# A nanobody against LYR motif-containing protein 9

The target is LYR motif-containing protein 9 from Echeneis naucrates.

Target sequence: MSPLAGAQLIHTPVQLYRYLLRCCKLLPTPAMQHHYRHAIRQGYRSHSDEDDPERIQMIIQRAITDADWILDKVRMTSI

Starting nanobody, numbered sequentially along the chain: QVQLVESGGGLVQAGGSLRLSCAASGRTYEILPAGWFRQAPGKERDIVAAIAGYDGITYYADSVKGRFTISRDNAKNTVYLQMNSLKPEDTAVYYCNAKLYDLGTGRTEDSWGQGTQVTVSS

A model of the two together, with the target as the first chain:
């Protein structure tokens, strides 16, 4: 499940982008945050002209799944 | 019953290379996000590298950047970790973890492999 509130309310690429940036702030080190923020911005630019509603929703759901998994697994690392 | 199976570990001299593989056994699954983790004796398990299921974006721990490469072959449902320029401090048990999507049921599972030992001698 999503570690941040509002994941089920994400329906647009801009909402996804904002959600992923919020997830990024939860990563345990600045290096992780910098790397993931860069990756989020590249992904947003790569898909910014997608307008097929089904594909947009698929992209959103997979991105949420990835972000939730990463946050869950980096919590296994000692802080 | 689906399990992740790691292979490719072993003993190597410092400066050498190994490639680890992680594959889902049994049924046909799609590997969504996946990662490699390691645990050295007396240490906690740490993330080494991860690859996103959505667009294949990769992440690396600072200690392995430039030396390790995570990749995926979707046709084989296999995730790899190419480890170059190995150092004694890379010695650990390496574990694969992934979220597996069952193509038959549509369900997802979070699964770990059993671990494979990597030992780097000086």
């Amino acid at each position: 499940m999503s570690p941040l509130a509002g994941a089920q309310l994400i329906h647009t690429p801009v909402q996804l982008y904002r959600y992923l940036l919020r997830c990024c702030k939860l990563l345990p080190t600045p290096a992780m945050q910098h790397h993931y923020r860069h990756a989020i911005r590249q992904g947003y630019r790569s898909h910014s002209d997608e307008d097929d509603p089904e594909r947009i929703q698929m992209i959103i759901q997979r991105a949420i799944t990835d972000a939730d998994w990463i946050l869950d697994k980096v919590r296994m690392t000692s802080i | 019953q689906v399990q992740l199976v790691e292979s490719g570990g072993g003993l190597v001299q410092a400066g050498g290379s190994l490639r680890l593989s992680c594959a889902a056994s049994g049924r046909t699954y799609e590997i969504l996000p996946a990662g490699w983790f390691r645990q050295a004796p007396g240490k906690e398990r740490d993330i080494v590298a991860a690859i996103a299921g959505y667009d294949g974006i990769t992440y690396y721990a600072d200690s392995v950047k430039g030396r390790f490469t995570i990749s995926r072959d979707n046709a084989k449902n296999t995730v790899y970790l190419q480890m170059n320029s190995l150092k004694p401090e890379d010695t650990a048990v390496y574990y694969c973890n992934a979220k597996l999507y069952d193509l038959g049921t549509g369900r997802t599972e979070d699964s770990w492999g059993q671990g494979t030992q990597v030992t780097v001698s000086s």

All structures and effects here come from computation, and none has been measured in an experiment.

## The CDR loops and the target's helices

Step 1. What does E30K/N97I, in CDR1 and CDR3, do to the starting design?

Result: It is expected to reduce affinity, so the start remains the incumbent, the best design so far. The model cannot place the mutant reliably. Binder Glu30 forms a salt bridge with target Arg62, and Asn97 hydrogen-bonds to target Trp69 and Lys73. Lysine reverses the charge and isoleucine removes the polar group, so either could be responsible.

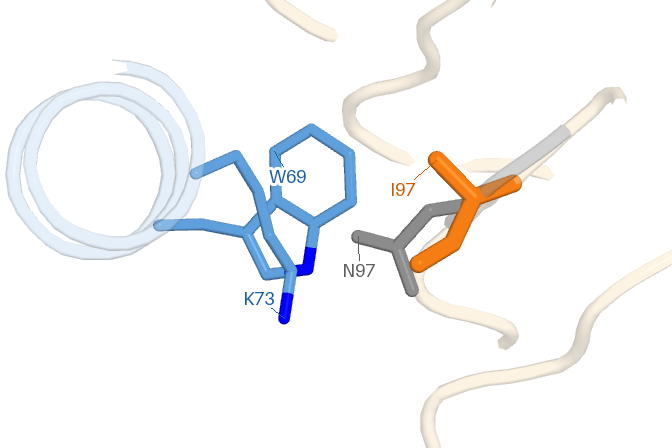
N97I beside target Trp69 and Lys73, with the old side chain gray, the new one orange and target residues blue. The close-ups each come from a single predicted structure, whose polar contacts are dashed; the description keeps to bonds found in a majority of the models.

Step 2. How does D55Q in CDR2 fare?

Result: Predicted affinity is essentially unchanged, and the incumbent stays. Glutamine rests against target Gly43, which aspartate only grazes, but backbone hydrogen bonds to target Asp66 and Thr77 disappear elsewhere, perhaps cancelling any gain.

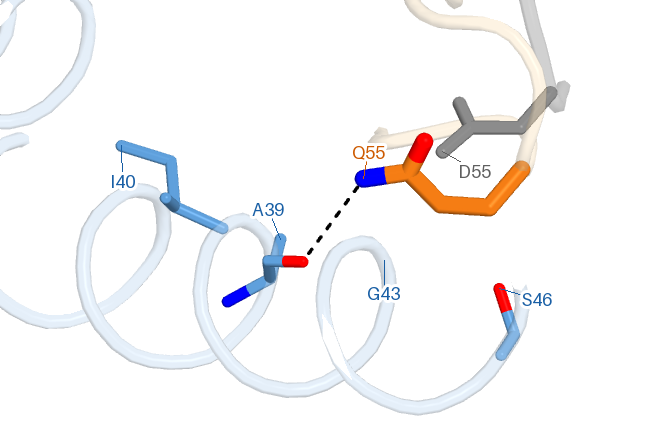
D55Q near target Ala39, Ile40, Gly43 and Ser46.

Step 3. What follows from A52L/G53S in CDR2?

Result: The pair is expected to enhance affinity and becomes the incumbent. Ala52 meets only target Asp66, whereas leucine also reaches Tyr36 and Trp69, aromatic partners suited to a hydrocarbon side chain. Ser53 keeps glycine's backbone hydrogen bond to Asp66 and adds one from its hydroxyl. Either mutation could contribute.

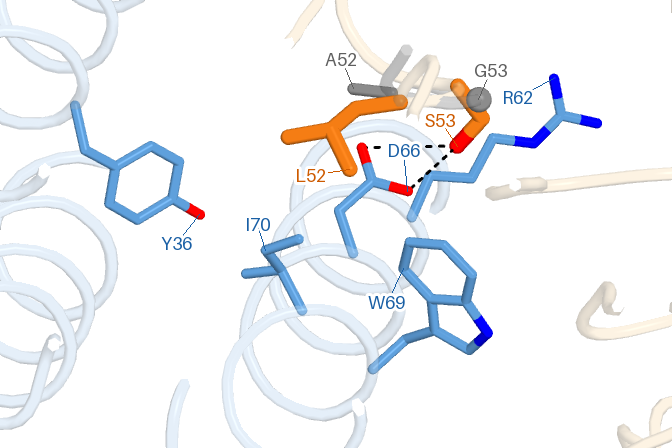
A52L/G53S with target Tyr36, Asp66 and Trp69.

Step 4. What about I57Q/N97R, spanning CDR2 and CDR3?

Result: By the model, this design is far less likely to bind, and it is dropped. No dependable complex emerges. Glutamine replaces a nonpolar contact with target Ala39, while arginine replaces the hydrogen-bond partner of target Trp69 and could repel nearby Lys73. Their effects cannot be separated.

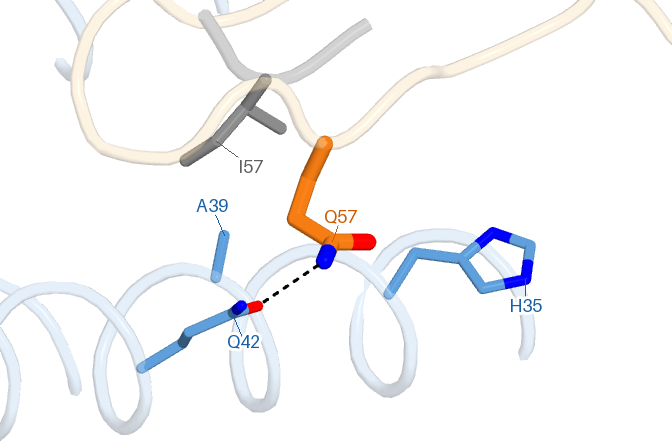
I57Q near target His35, Ala39 and Gln42.

## Around target Asp66 and Trp69

Step 5. How does P33S/Y59V, in CDR1 and CDR2, compare with the incumbent?

Result: Affinity is expected to fall, and neither mutation is kept. Pro33 lies against target Thr65, Asp66 and Trp69; serine keeps Trp69 and hydrogen-bonds to Asp66 but leaves Thr65. Binder position 59 shifts from target Met32 to Tyr36 and Ile70. Binder Glu30 and Leu32 also lose hold of target Arg62.

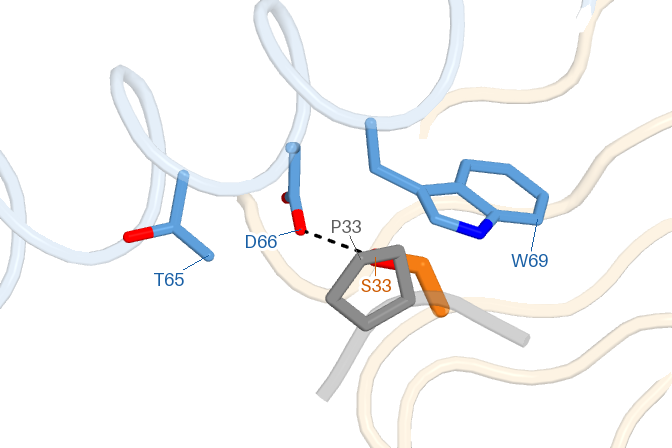
P33S with target Thr65, Asp66 and Trp69.

Step 6. What happens with P33R/G35A in CDR1?

Result: The model makes binding much less likely, so the incumbent stands. The mutant's position on the target is uncertain. Arginine is far longer than the snug proline, and alanine adds a methyl where Gly35 skims target Trp69. Crowding is a plausible cause.

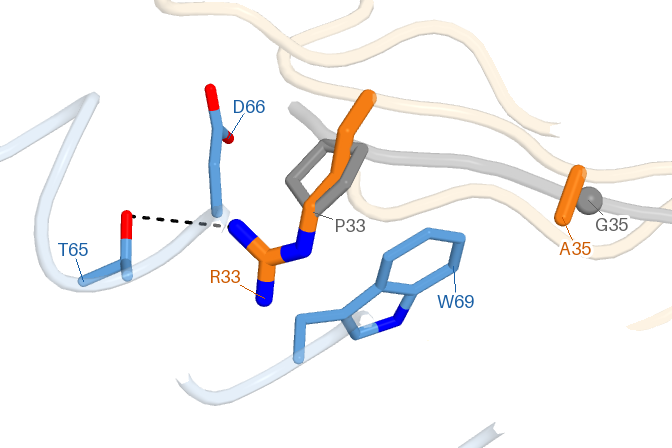
P33R/G35A beside target Thr65, Asp66 and Trp69.

Step 7. What does P33S do alone?

Result: It is expected to reduce affinity and is set aside. Serine retains target Trp69 but loses proline's contacts with Thr65 and Asp66. Proline's compact ring probably fits this spot well and may also stiffen the loop.

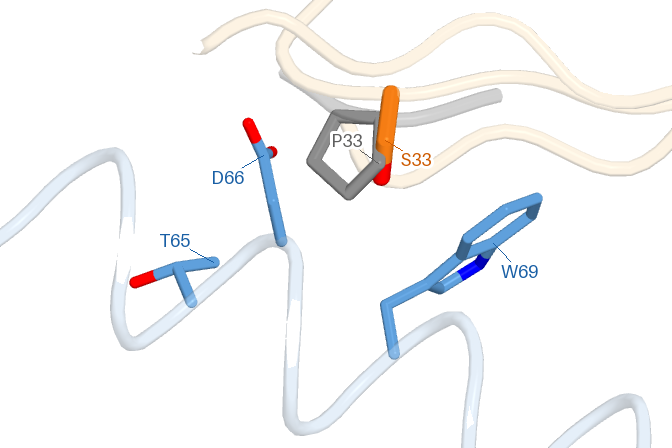
P33S alone, facing target Thr65, Asp66 and Trp69.

Step 8. What is the effect of L52A/K99R, in CDR2 and CDR3?

Result: This design is less likely to bind, by the model, and is not kept. Returning to alanine gives up target Tyr36 and Trp69, while Arg99 touches target Thr65 and Trp69 just as lysine does. That points to the missing leucine, without isolating it.

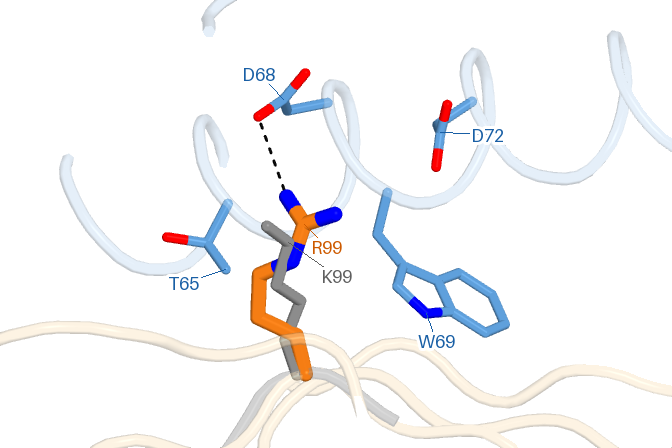
K99R near target Thr65, Asp68, Trp69 and Asp72.

Step 9. And N97H/K99R, both in CDR3?

Result: Lower affinity is expected, leaving the incumbent in place. His97 preserves the hydrogen bond to target Trp69, and Arg99 gains hydrogen bonds to target Thr65 and a salt bridge with Asp68. However, binder Asp110 loses its salt bridge with target Lys73, and Pro33 leaves Thr65. New polar contacts may not repay what they displace.

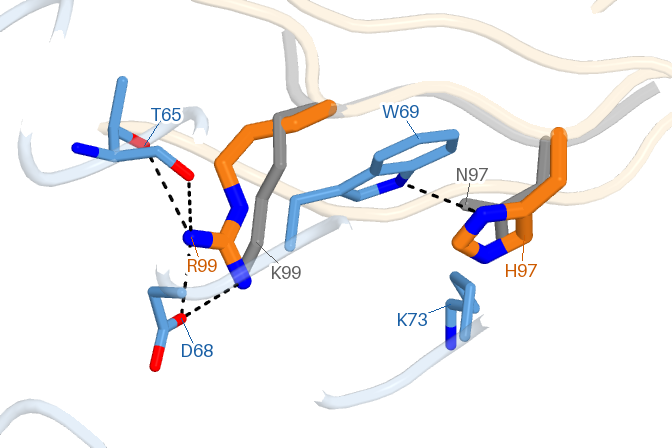
N97H/K99R with target Thr65, Asp68, Trp69 and Lys73.

Step 10. How does A34W/G35V in CDR1 turn out?

Result: A large reduction in affinity is expected, and the pair is discarded. The model finds no convincing arrangement. Both original residues are tiny and only brush target Trp69, so larger ones may clash there or distort the nanobody itself.

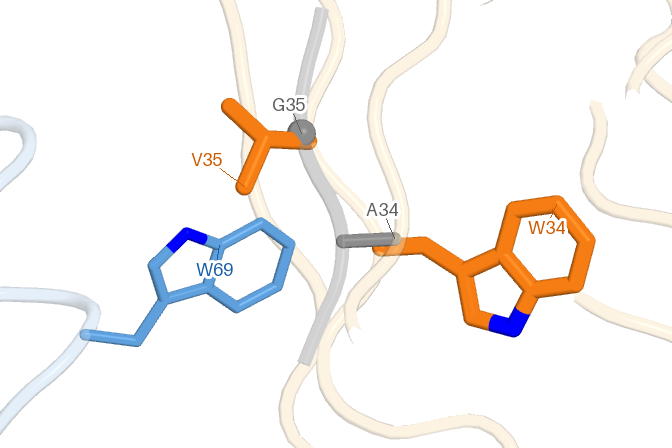
A34W/G35V next to target Trp69.

Step 11. What does L52K do in CDR2?

Result: Binding becomes less likely, by the model, so leucine stays. Lysine still touches target Asp66, without a salt bridge, but loses Tyr36 and Trp69. Together with step 8, this suggests that the position needs nonpolar bulk.

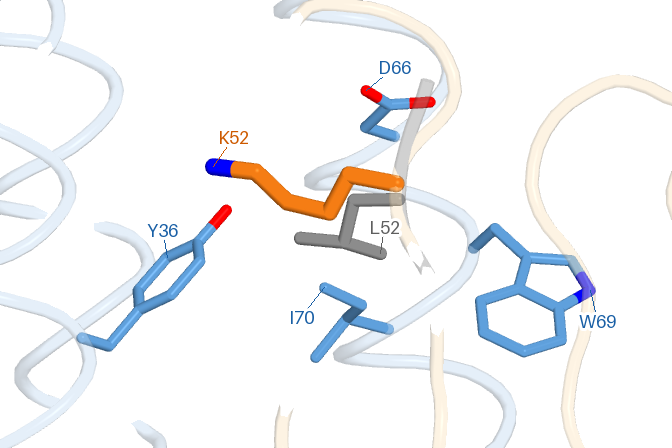
L52K among target Tyr36, Asp66, Trp69 and Ile70.

## The edges of the site

Step 12. What comes of Y54L/Y59W in CDR2?

Result: The model expects enhanced affinity, and this is the new incumbent. Leu54 gives up tyrosine's hydrogen bond to target His47, but sits against nonpolar Ile59 and Ala63 and keeps the backbone bond to Asp66. The broader ring of Trp59 covers target His35 as well as Met32. Better nonpolar fit may explain the gain, though neither mutation is tested alone.

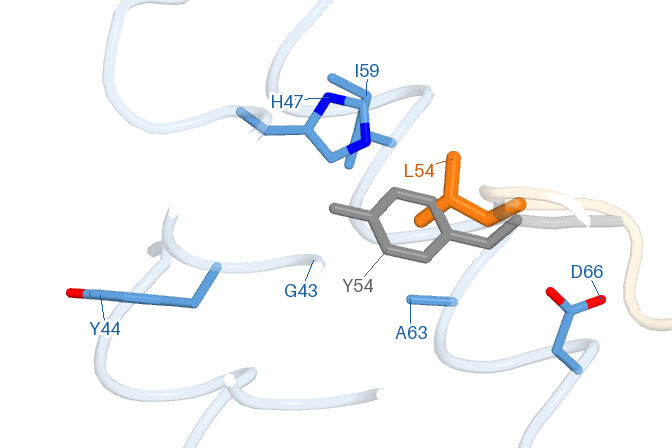
Y54L with target His47, Ile59, Ala63 and Asp66.

Step 13. Does D110E in CDR3 make a difference?

Result: Affinity is expected to stay about level, and aspartate is retained. Either acid forms a salt bridge with target Lys73 while sitting near the like-charged Asp72, so the added length changes little.

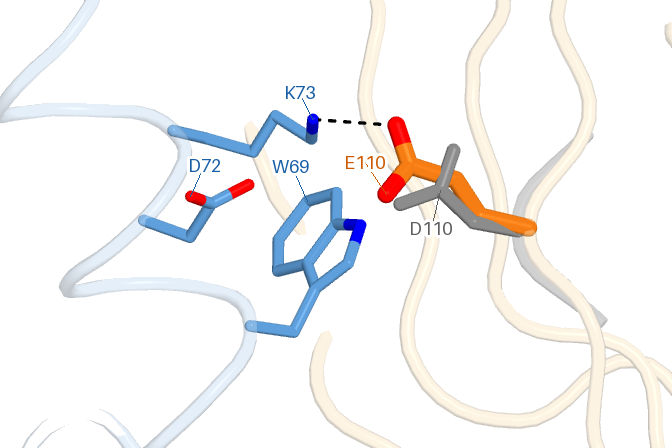
D110E near target Trp69, Asp72 and Lys73.

Step 14. How does L32F in CDR1 fare?

Result: The mutation is expected to reduce affinity and is rejected. Phenylalanine lies against target Arg62 as leucine does, but binder Leu52 loses target Tyr36. The larger ring may nudge the neighbouring loop out of place.

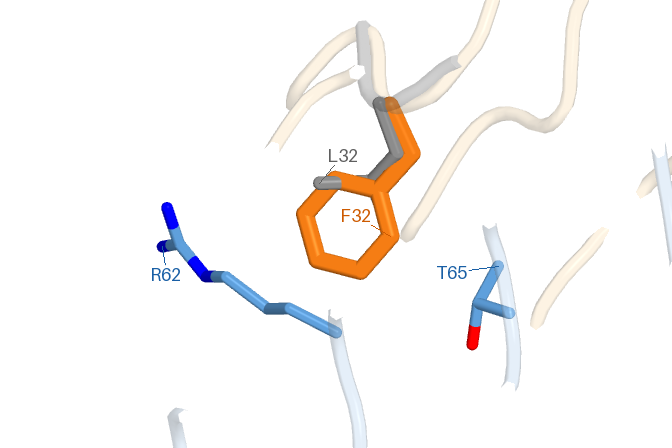
L32F beside target Arg62 and Thr65.

## CDR1 and CDR2 along target Arg62 to Trp69

Step 15. What does S53K do in CDR2?

Result: By the model, the design is more likely to bind, and it takes over as incumbent. Lysine keeps the backbone hydrogen bond to target Asp66 but loses the one from serine's hydroxyl. A positive charge near that aspartate might help, but no salt bridge appears, so the contacts leave the gain unexplained.

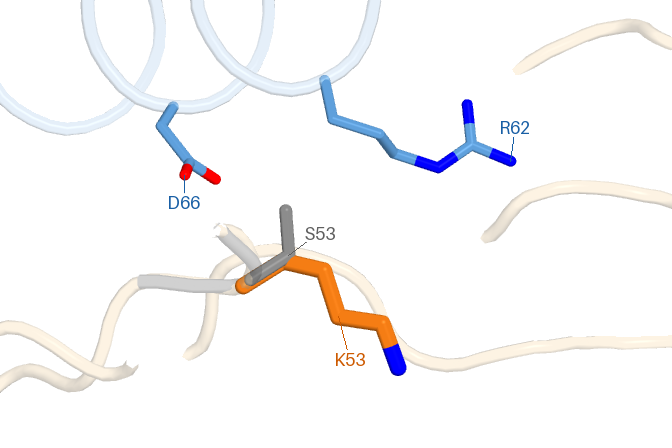
S53K near target Arg62 and Asp66.

Step 16. What about A50E, also in CDR2?

Result: It is expected to enhance affinity and is carried forward. Glutamate keeps alanine's contact with target Trp69 and reaches far enough to hydrogen-bond with Tyr36, a likely source of the gain. Nearby, binder Ile57 gains target Tyr36, and Leu52 exchanges target Trp69 for Ile70.

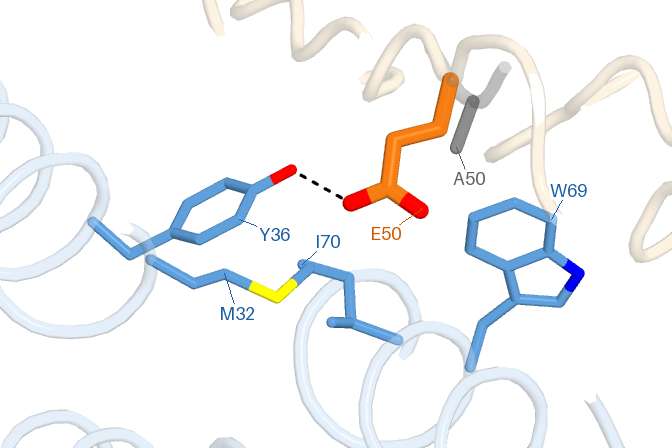
A50E with target Met32, Tyr36, Trp69 and Ile70.

Step 17. How does L32V/L54Y, across CDR1 and CDR2, compare?

Result: Affinity is expected to drop sharply, and the incumbent holds. Val32 only grazes target Arg62, against which leucine rests firmly. The restored Tyr54 reaches target Gly43 and His47 but also gives up Leu54's contact with Arg62.

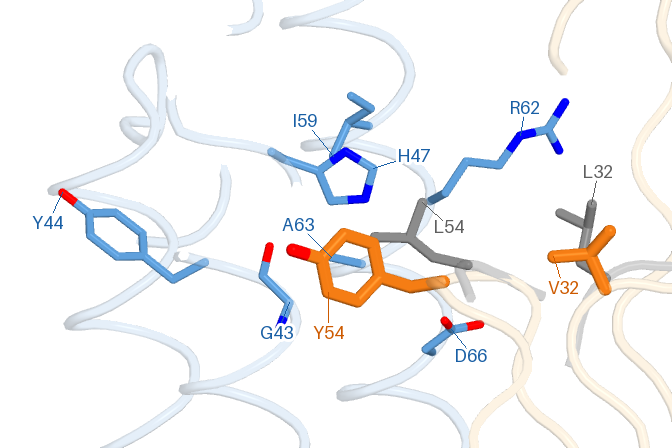
L32V/L54Y with target Gly43, His47, Ile59 and Arg62.

Step 18. What does L32V do by itself?

Result: The model again makes binding far less likely, so Leu32 stays. The shorter valine loses target Arg62, and binder Lys53 now lies close to that like charge. This mutation alone could account for step 17. With step 14, it suggests that leucine's size and shape matter here.

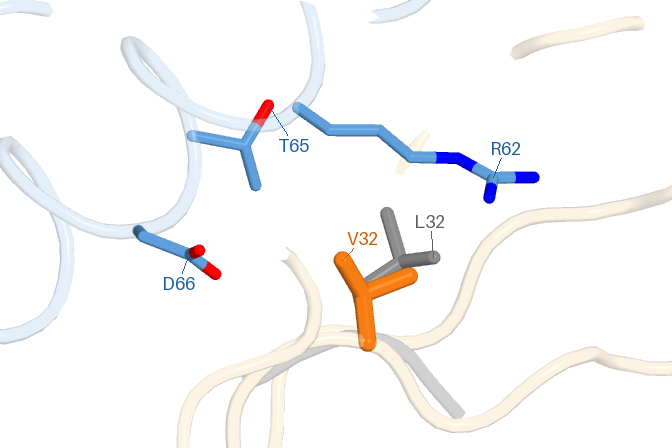
L32V near target Arg62, Thr65 and Asp66.

## The complete interface

The best design is the incumbent from step 16, carrying A50E/A52L/G53K/Y54L/Y59W relative to the start. It is expected to have much higher affinity, and its interface is predicted with confidence.

Final sequence: QVQLVESGGGLVQAGGSLRLSCAASGRTYEILPAGWFRQAPGKERDIVAEILKLDGITWYADSVKGRFTISRDNAKNTVYLQMNSLKPEDTAVYYCNAKLYDLGTGRTEDSWGQGTQVTVSS

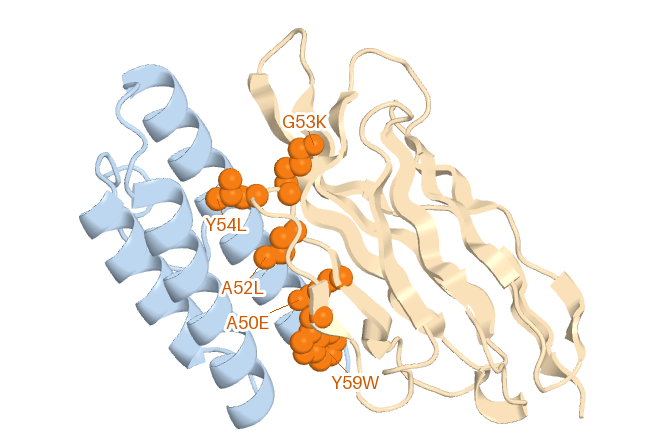
The whole final complex, with the target pale blue, the binder pale orange and side chains that differ from the start as orange spheres.

## What this target wants from a binder

The predictions favor close coverage of target Tyr36, Asp66 and Trp69, using proline at binder position 33, leucine at 52 and a hydrogen-bonding glutamate at 50. The backbone at 53 and 54 bonds to Asp66, and lysine is preferred to serine at 53. Leucine at 54 and tryptophan at 59 are favored as a pair, covering nonpolar patches around target Ile59 and Met32.

Target Arg62 is best met by binder Leu32, with Glu30 supplying a salt bridge. In CDR3, the favored design keeps Asn97 and Lys99 against target Trp69, and either acid at 110 pairs with target Lys73.

The predictions argue against valine or phenylalanine at binder position 32, serine at 33 and lysine at 52. Enlarging 34 or 35 and replacing Asn97 or Lys99 also look risky, although those mutations appear only in combinations.